# A minibinder for a Terasakiella RusA family endodeoxyribonuclease

Target sequence: MEWINGKLHLTIKGQPVSMKNSRKIIFQYVKGRKILRIIKGDKAQSYALSIERQVPILRRRIKGPIRIFVKAFYPDRRQDLDCELIFDALEKRIYVNDRQLQEKFLYRAIDKQNPRAEIVIEPLEPELNLC

Starting binder sequence: DPDVDYTVERDARGRIRVTDRRGRLRMELDREDITGSVRVRFDPESELYLLTATAPDGRRFSLDMNWDNARELLDVIREARAELQ

The predicted pose of the binder on its target:
């Protein structure tokens, strides 16, 4: 993880996992009634934990607006481009809240030998021009 | 705490004043100072935001601050500019 020209560069090793394709349905009893809940599947949980092990916590985290770039390298073309688990796992490590992600640029690529996510985080710098 | 936390106020004359927790004046912008350019830049080393106001005559005013103060100060400047119309 490295700052280069005001942008934070990091790489997360491992095949990116889709949130929407890694859900499981459980039943829970509330006051004797069976209700349906949707939770993270085992692959999504494992990937989220893997991100947490690979990504350090910034001392202060970025609090302002962010532009984020993600290039997701999949082992084949069958995978959906879905980076929501990455955004969730970076929260409270790199930034405070994923609502700070005002601009998201997502790209897919193929790399059978080295599935990964290459990420660039750019703090947005507001300005006012001459009146 | 190295997270710089300021109070942003406007005085009776419409000047924008930024004071620290000890009550010291850290920045003061009059009507001429706010009509130029204003930029907010993130510094990775400090993890703070540098707000720089450059007046039309080239005078520069800079202060490092946390994001909440930078946002607030930018909003106050924007409002003060709108009142000049």
């Amino acid at each position: 993880m490295e700052w280069i020209n005001g942008k934070l560069h990091l790489t997360i090793k491992g095949q990116p996992v889709s949130m929407k394709n890694s859900r499981k349905i459980i039943f829970q009893y509330v006051k004797g009634r069976k209700i349906l809940r949707i939770i993270k599947g085992d692959k999504a949980q494992s990937y989220a934990l893997s991100i947490e092990r690979q990504v350090p916590i910034l001392r202060r985290r970025i609090k302002g607006p962010i532009r984020i770039f993600v290039k997701a390298f999949y082992p084949d073309r069958r995978q959906d481009l879905d980076c929501e688990l990455i955004f969730d796992a970076l929260e409270k490590r790199i930034y405070v809240n994923d609502r700070q992600l005002q601009e998201k640029f997502l790209y897919r690529a193929i790399d059978k030998q080295n599935p990964r996510a290459e990420i660039v985080i750019e703090p947005l710098e507001p300005e006012l021009n001459l009146c | 705490d190295p997270d710089v936390d300021y109070t942003v106020e406007r005085d009776a004359r419409g000047r924008i004043r930024v004071t620290d927790r000890r009550g010291r004046l850290r920045m003061e912008l009059d009507r001429e100072d706010i009509t130029g350019s204003v930029r907010v830049r993130f510094d990775p080393e400090s993890e703070l935001y540098l707000l720089t106001a450059t007046a039309p005559d080239g005078r520069r005013f800079s202060l490092d601050m946390n994001w909440d103060n930078a946002r607030e100060l930018l909003d106050v400047i924007r409002e003060a500019r709108a009142e000049l119309q």

The target is a RusA family crossover junction endodeoxyribonuclease from Terasakiella. The site comprises its C-terminal tail (P123 to C131), a loop (R60 to P65) and W3. The 85-residue binder lays its strand 4 alongside the tail, with V38 and V40 making backbone hydrogen bonds to target L128 and P126. The binder's helix 2 reaches both the tail and the loop.

Nothing here is measured in a lab: the structures are predicted, and each effect is judged by computation. Every trial edits the best binder so far, called the incumbent, and is compared with it.

## Strand 4 and helix 2

Q: Trial 1 edits F to Y at position 42, in strand 4. F42 rests against target W3 and P123, and its backbone hydrogen-bonds to target E125. Quick check: gain, loss, or wash?

A: A large predicted loss. The variant cannot be placed on the target with confidence. Tyrosine adds only a hydroxyl, so this largely nonpolar spot may lack either the room or a partner for a polar tip.

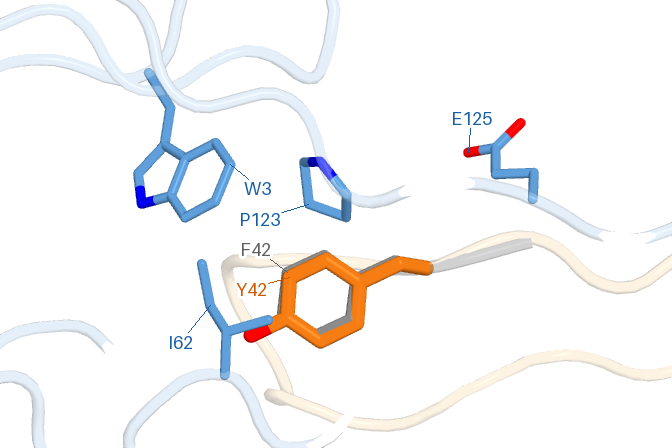
F to Y at position 42 is overlaid on the earlier pose, with the old side chain gray, the new one orange, and target W3, I62, P123 and E125 blue. These views use one predicted model apiece and draw its polar contacts as dashes; a bond that most other predictions lack is treated as absent in the text.

Q: Trial 2 edits W to V at position 67, in helix 2. W67 lies across target K63, G64, P65 and P126. If the budget covers only improved binders, does this one qualify?

A: It doesn't; predicted binding falls sharply, and no reliable complex emerges. A small, branched valine probably cannot span the target's loop and tail as the broad indole ring does.

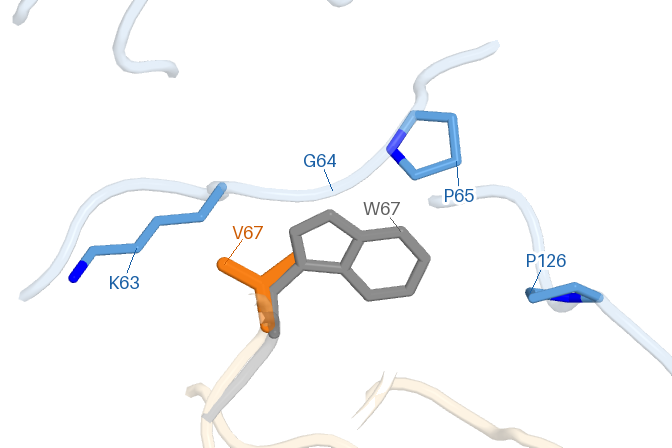
W to V at position 67 is overlaid on the earlier pose, with target K63, G64, P65 and P126.

Q: Say trial 3 edits S to P at position 37, where the strand 4 serine only grazes target L128, N129 and L130. Gain, loss, or no real change?

A: A large computed loss, leaving the binder's placement uncertain. Proline lacks an amide hydrogen and restricts the backbone, so it may distort the strand just where binder V38 pairs with the target.

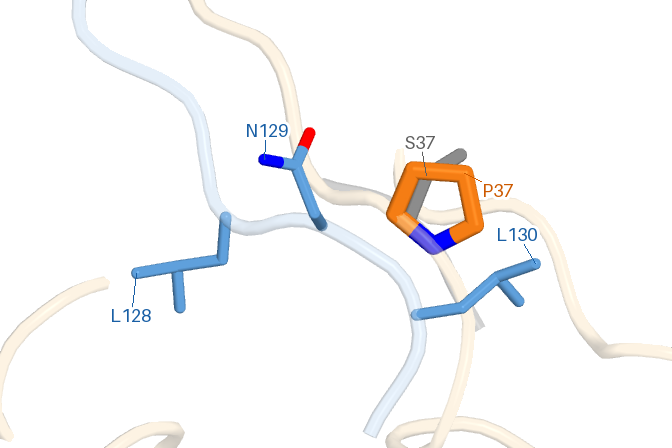
S to P at position 37 is overlaid on the earlier pose, with target L128, N129 and L130.

Q: Trial 4 edits R to Q at position 78, where the helix 2 arginine leans on target L128. What is the verdict: tighter, looser, or the same?

A: Much looser, by prediction. There is no dependable structure from which to read new contacts. Glutamine's polar amide may suit the leucine less than arginine's longer hydrocarbon stem, though that hardly explains so large a drop.

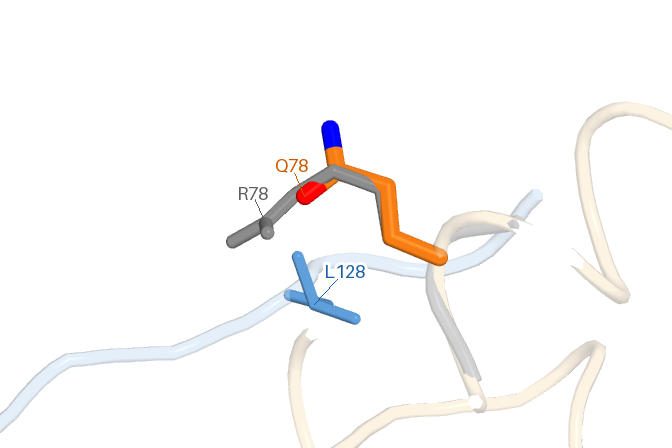
R to Q at position 78 is overlaid on the earlier pose, with target L128.

Q: Trial 5 edits W to R at position 67, replacing the ring that covers target K63, G64, P65 and P126. Gain, loss, or wash?

A: A large modelled loss, with no convincing fit to the target. Arginine is long but lacks the wide aromatic face that suits glycine and proline surfaces. Its charge may also be unwelcome beside target K63.

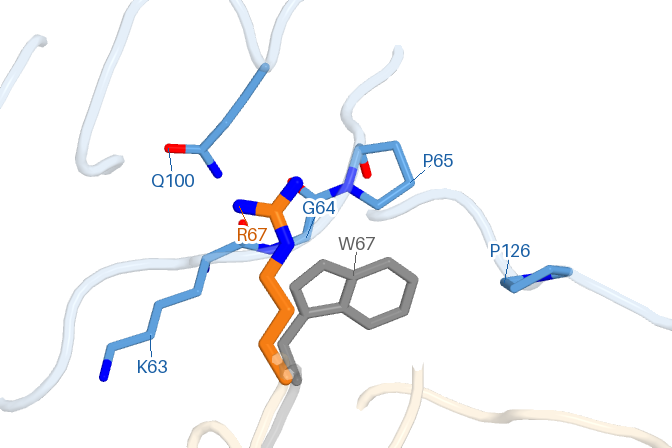
W to R at position 67 is overlaid on the earlier pose, with target K63, G64, P65, Q100 and P126.

## The target loop from R60 to P65

Q: Trial 6 edits E to K at position 47, in strand 5. E47 sits against target R60 and hydrogen-bonds to its backbone. Does the edit qualify as an improvement?

A: It doesn't; computed binding drops steeply, and the binder finds no trustworthy position. A plausible cause is repulsion between the new lysine and the positively charged stretch around target R60.

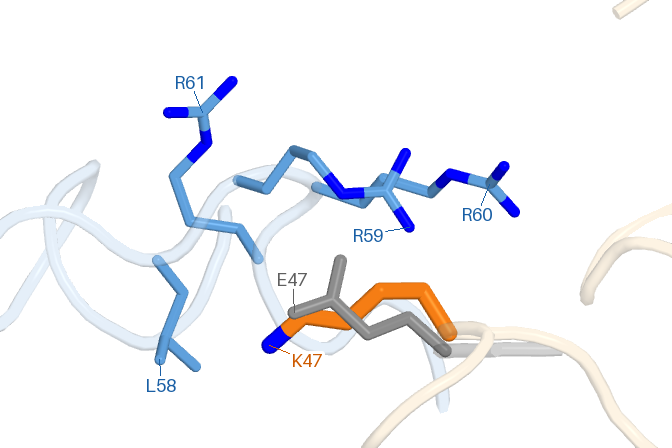
E to K at position 47 is overlaid on the earlier pose, with target L58, R59, R60 and R61.

Q: Suppose trial 7 edits W to F at position 67, changing the aromatic group over target K63, G64, P65 and P126. Gain, loss, or no real change?

A: A large predicted loss, again without a reliable complex. Valine, arginine and phenylalanine all fall short, which suggests that the indole's particular size and shape matter beyond being nonpolar or aromatic.

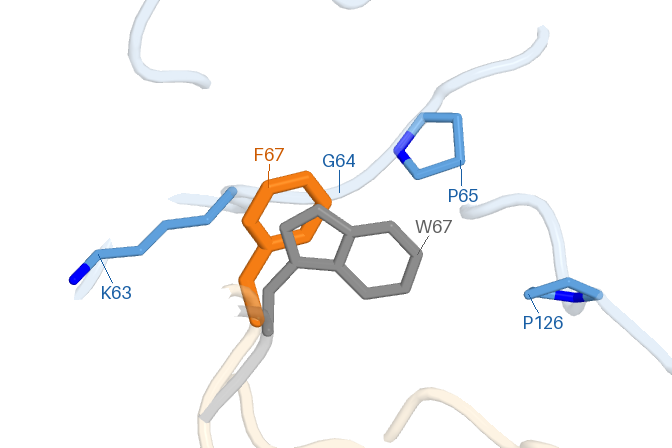
W to F at position 67 is overlaid on the earlier pose, with target K63, G64, P65 and P126.

Q: Trial 8 edits E to G at position 47, removing the side chain that contacts target R60 and bonds to its backbone. Tighter, looser, or the same?

A: Much tighter in the prediction, and this design becomes the incumbent. G47 scarcely reaches target R60, but packing appears along the tail: binder T35 meets target C131, binder P56 meets target L130, and binder I77 meets target L128. Glycine's small size or backbone freedom may let the binder settle more fully against the tail. The glutamate's hydrogen bond is evidently dispensable, so the trouble with lysine probably lies in what it adds.

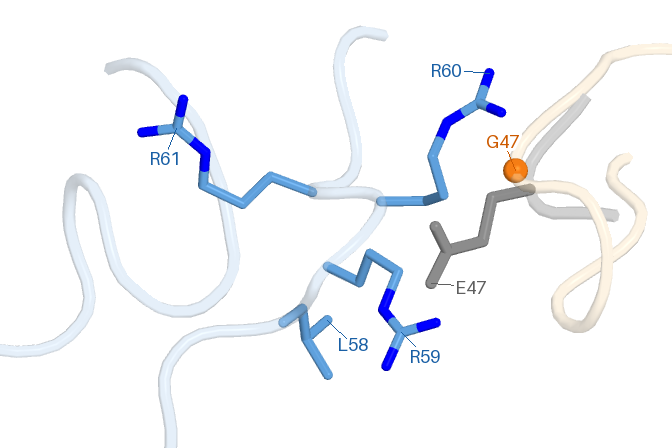
E to G at position 47 is shown with target L58, R59, R60 and R61.

## Along the target's tail and the neighbouring loop

Q: Trial 9 edits R to K at position 41, where the strand 4 arginine lies against target E125. Quick check: gain, loss, or wash?

A: A predicted gain, and K41 joins G47 in the incumbent. The lysine makes only glancing contact with target E125, so the contacts do not explain the improvement. Perhaps a slimmer side chain keeps a favourable charge near the glutamate with less crowding.

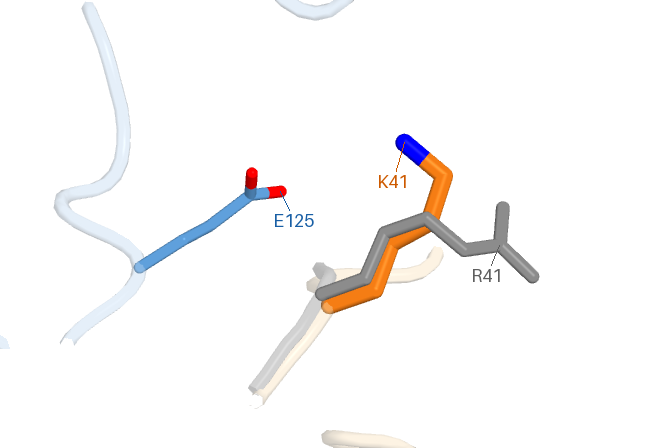
R to K at position 41 is shown with target E125.

Q: Trial 10 edits R to V at position 78. In the incumbent, this helix 2 arginine now only brushes target L128. On a budget reserved for improvements, does the edit qualify?

A: It doesn't; predicted binding is about flat, and R78 stays. Valine does nestle against target L128, a reasonable nonpolar pairing that brings no clear benefit. It may suit the leucine better than glutamine does, but those edits are made on different incumbents, which clouds the comparison.

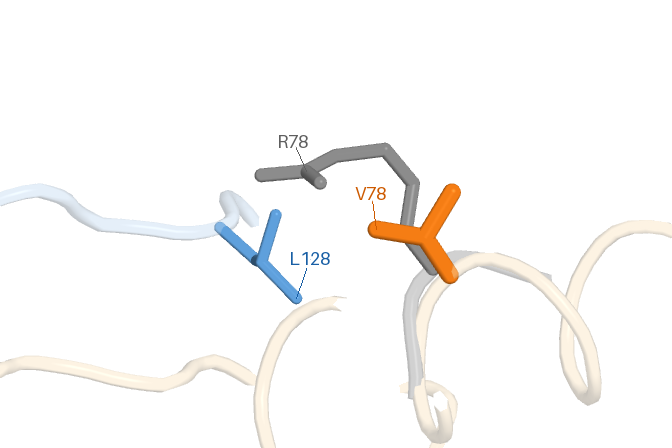
R to V at position 78 is shown with target L128.

Q: Say trial 11 edits Y to V at position 49, in strand 5, where the tyrosine hydrogen-bonds to the backbone of target G64. Gain, loss, or no real change?

A: A large computed loss, and the bound arrangement becomes uncertain. Valine has neither the hydroxyl nor the reach for that bond. The ring may also support the binder's own fold, and this edit cannot separate those roles.

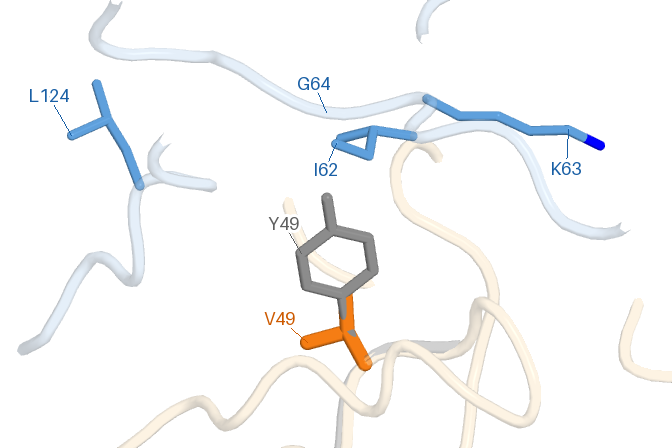
Y to V at position 49 is overlaid on the earlier pose, with target I62, K63, G64 and L124.

Q: Trial 12 edits R to F at position 81, in helix 2. R81 presses on target L128 and C131 and hydrogen-bonds to the backbone of target N129. Your verdict: tighter, looser, or the same?

A: Much looser, as modelled. F81 rests on target L130 instead. Binder T35 loses its backbone bond and packing with target C131, and binder V38 loses its packing with target L128, although the backbone of binder S46 gains a bond to target R60. Arginine probably holds the end of the tail in place through a hydrogen bond that a phenyl ring cannot donate.

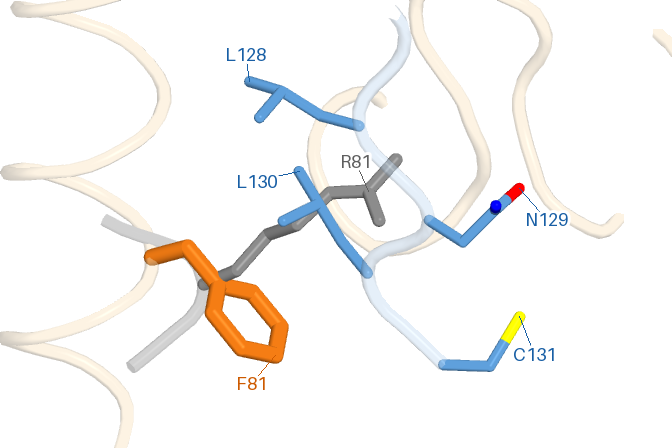
R to F at position 81 is shown with target L128, N129, L130 and C131.

Q: Trial 13 edits E to L at position 45, a loop residue whose backbone hydrogen-bonds to target R60 in the incumbent. Gain, loss, or wash?

A: A predicted loss. L45 hardly meets target R60, which forms a salt bridge with binder D1 instead. The binder's loop may shift, but leucine has the same backbone groups as glutamate, and the contacts give no firm explanation.

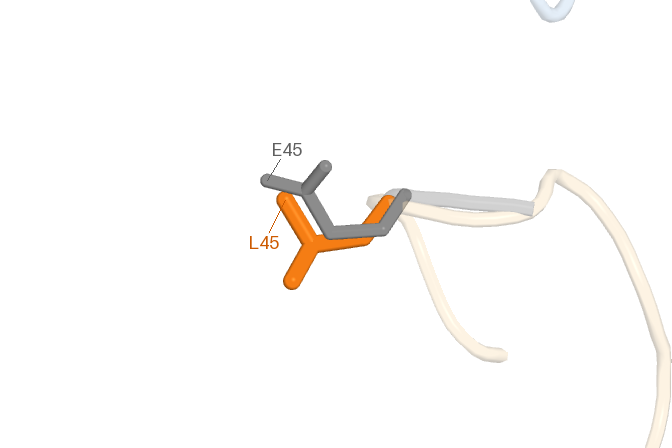
E to L at position 45 is shown, with no target residue close enough to draw.

Q: Trial 14 edits R to Y at position 39, in strand 4. R39 lies along target E127 and forms a salt bridge with it. If only better binders make the cut, does this one?

A: It doesn't; expected binding falls a long way, with no secure placement on the target. Tyrosine is neutral and more rigid, so it probably supplies neither the charge nor the flexible reach that suits the glutamate.

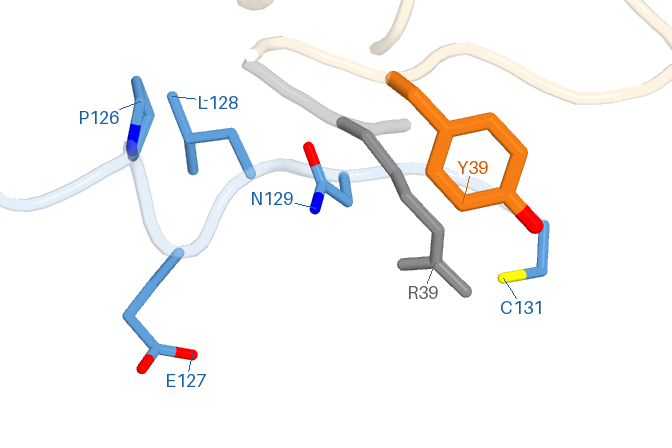
R to Y at position 39 is shown with target P126, E127, L128, N129 and C131.

## The binder's sheet and the loop after strand 4

Q: Suppose trial 15 edits F to K at position 61, in strand 6, where the phenylalanine has no consistent contact with the target. Gain, loss, or no real change?

A: A computed gain, and K61 is carried into the incumbent. The lysine makes no lasting target contact either, and binder T35 loses its packing against target C131. The contacts do not account for this result, though an indirect effect on the binder's fold or surface charge is possible.

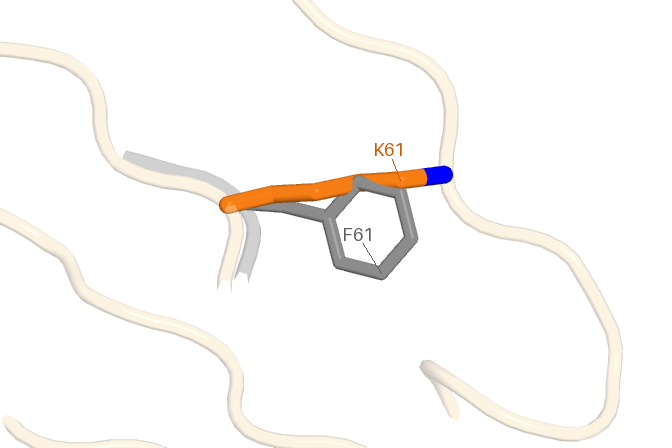
F to K at position 61 is shown, with no target residue close enough to draw.

Q: Trial 16 edits F to T at position 42. The ring now fits against target W3, I62 and P123, while the backbone bonds to target E125. Tighter, looser, or the same?

A: Far looser, by prediction, and no credible complex results. Threonine suits strands but is probably too small and polar to cover this patch. Taken with the tyrosine result, this points to a need for a large, wholly nonpolar side chain.

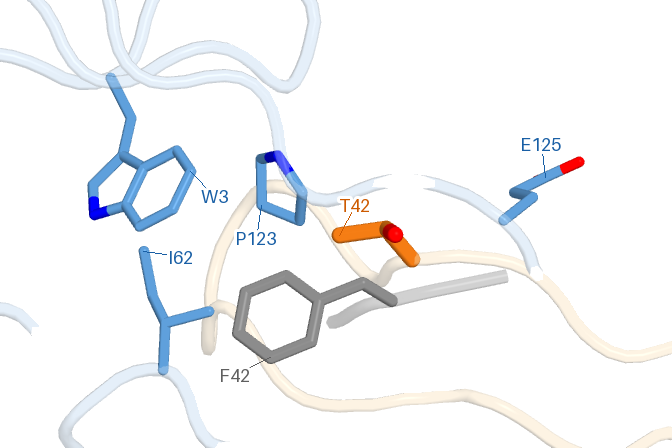
F to T at position 42 is shown with target W3, I62, P123 and E125.

Q: Trial 17 edits E to D at position 45. In the present incumbent, this loop glutamate only skims target R60. Quick check: gain, loss, or wash?

A: A predicted wash, so E45 stays. The backbone of D45 hydrogen-bonds to target R60, and binder T35 regains its packing on target C131. Neither contact seems to add much, and the shorter acid serves about as well as the longer one.

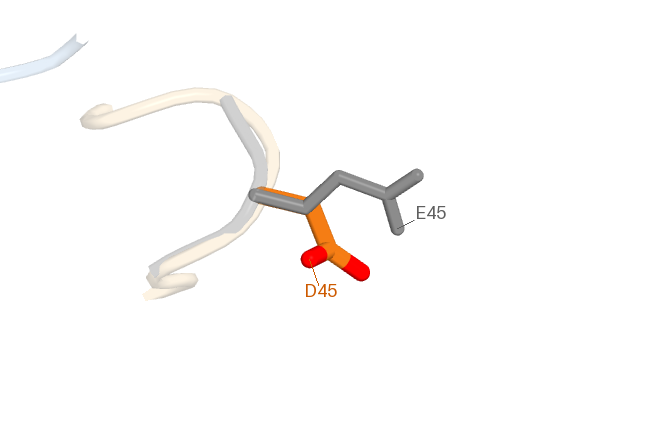
E to D at position 45 is shown, with no target residue close enough to draw.

Q: Trial 18 edits S to T at position 46, a loop serine in faint contact with target R60. Does it earn a place in a budget limited to gains?

A: It doesn't; modelled binding is essentially flat, and S46 stays. Threonine is just as marginal against target R60. It keeps the hydroxyl, and its added methyl apparently finds little to engage.

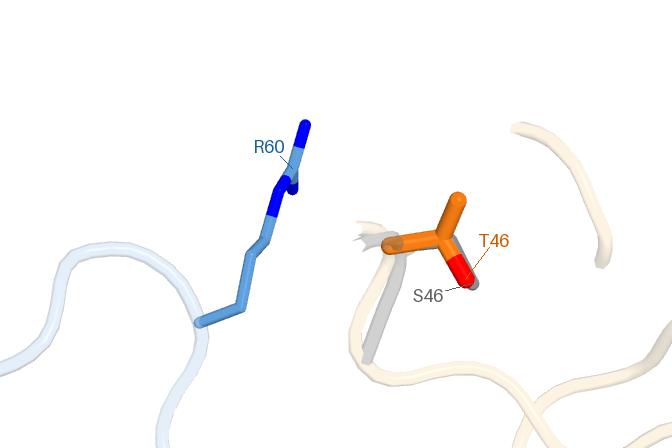
S to T at position 46 is shown with target R60.

Q: Say trial 19 edits E to Y at position 45, where the glutamate just grazes target R60. Gain, loss, or no real change?

A: No real change is predicted, and the incumbent stands. Y45 also only grazes target R60, while binder T35 again picks up packing on target C131. Since a large neutral residue is tolerated, lost charge or added bulk alone seems unlikely to explain leucine's loss, although that trial uses an earlier incumbent.

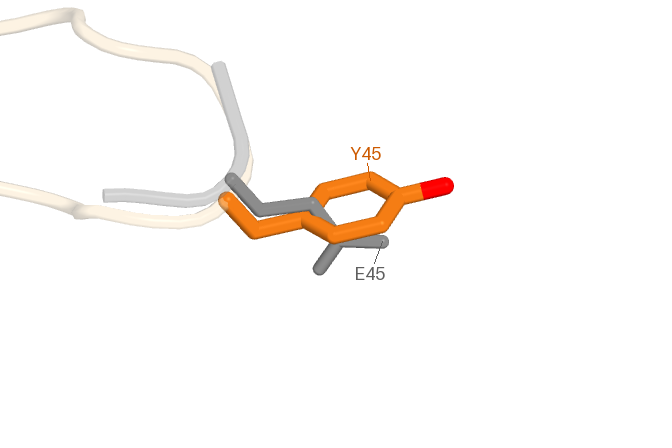
E to Y at position 45 is shown, with no target residue close enough to draw.

## The whole interface

The best design carries E to G at position 47, R to K at position 41 and F to K at position 61. It is predicted to bind far better than the starting design, and its interface is modelled with confidence.

Final binder sequence: DPDVDYTVERDARGRIRVTDRRGRLRMELDREDITGSVRVKFDPESGLYLLTATAPDGRRKSLDMNWDNARELLDVIREARAELQ

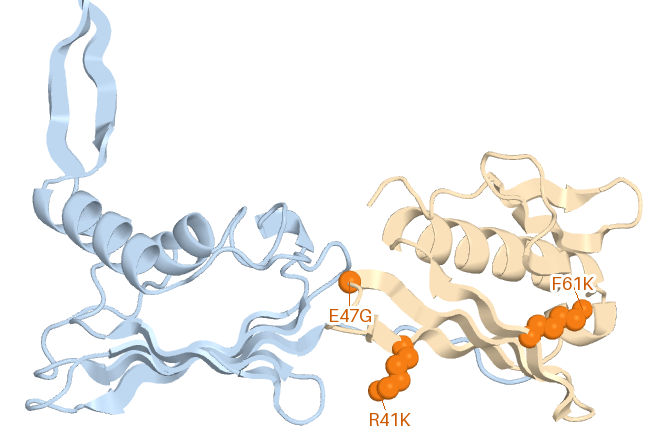
The whole final complex is shown with the target pale blue, the binder pale orange, and the side chains that differ from the start as orange spheres.

## What this target wants from a binder

The predictions favour a binder that pairs backbone to backbone with the target's tail, here through T35, V38 and V40. Nonpolar side chains line that pairing, with binder L74 and I77 on target L128 and binder P56 on target L130. Proline is best avoided at binder position 37, even though the serine there makes little contact.

Particular aromatic residues appear to carry much of the interface: binder F42 against target W3, I62 and P123, binder W67 across target K63 to P65 and P126, and binder Y49 bonding to the backbone of target G64. Every replacement tried at these positions brings a large predicted loss, including the close aromatic substitutes at 42 and 67. Arginine is favoured over the aromatic residues tried at binder position 39, beside target E127, and at position 81, where it bonds to the tail's backbone.

Near target R60, the predictions favour glycine at binder position 47 and disfavour lysine there. Binder position 45 accepts glutamate, aspartate or tyrosine but does worse with leucine, and position 46 accepts serine or threonine. At binder position 78, arginine or valine serves, while glutamine does badly in the starting design. Lysine is preferred over the starting residues at binder positions 41 and 61, for reasons the contacts leave open.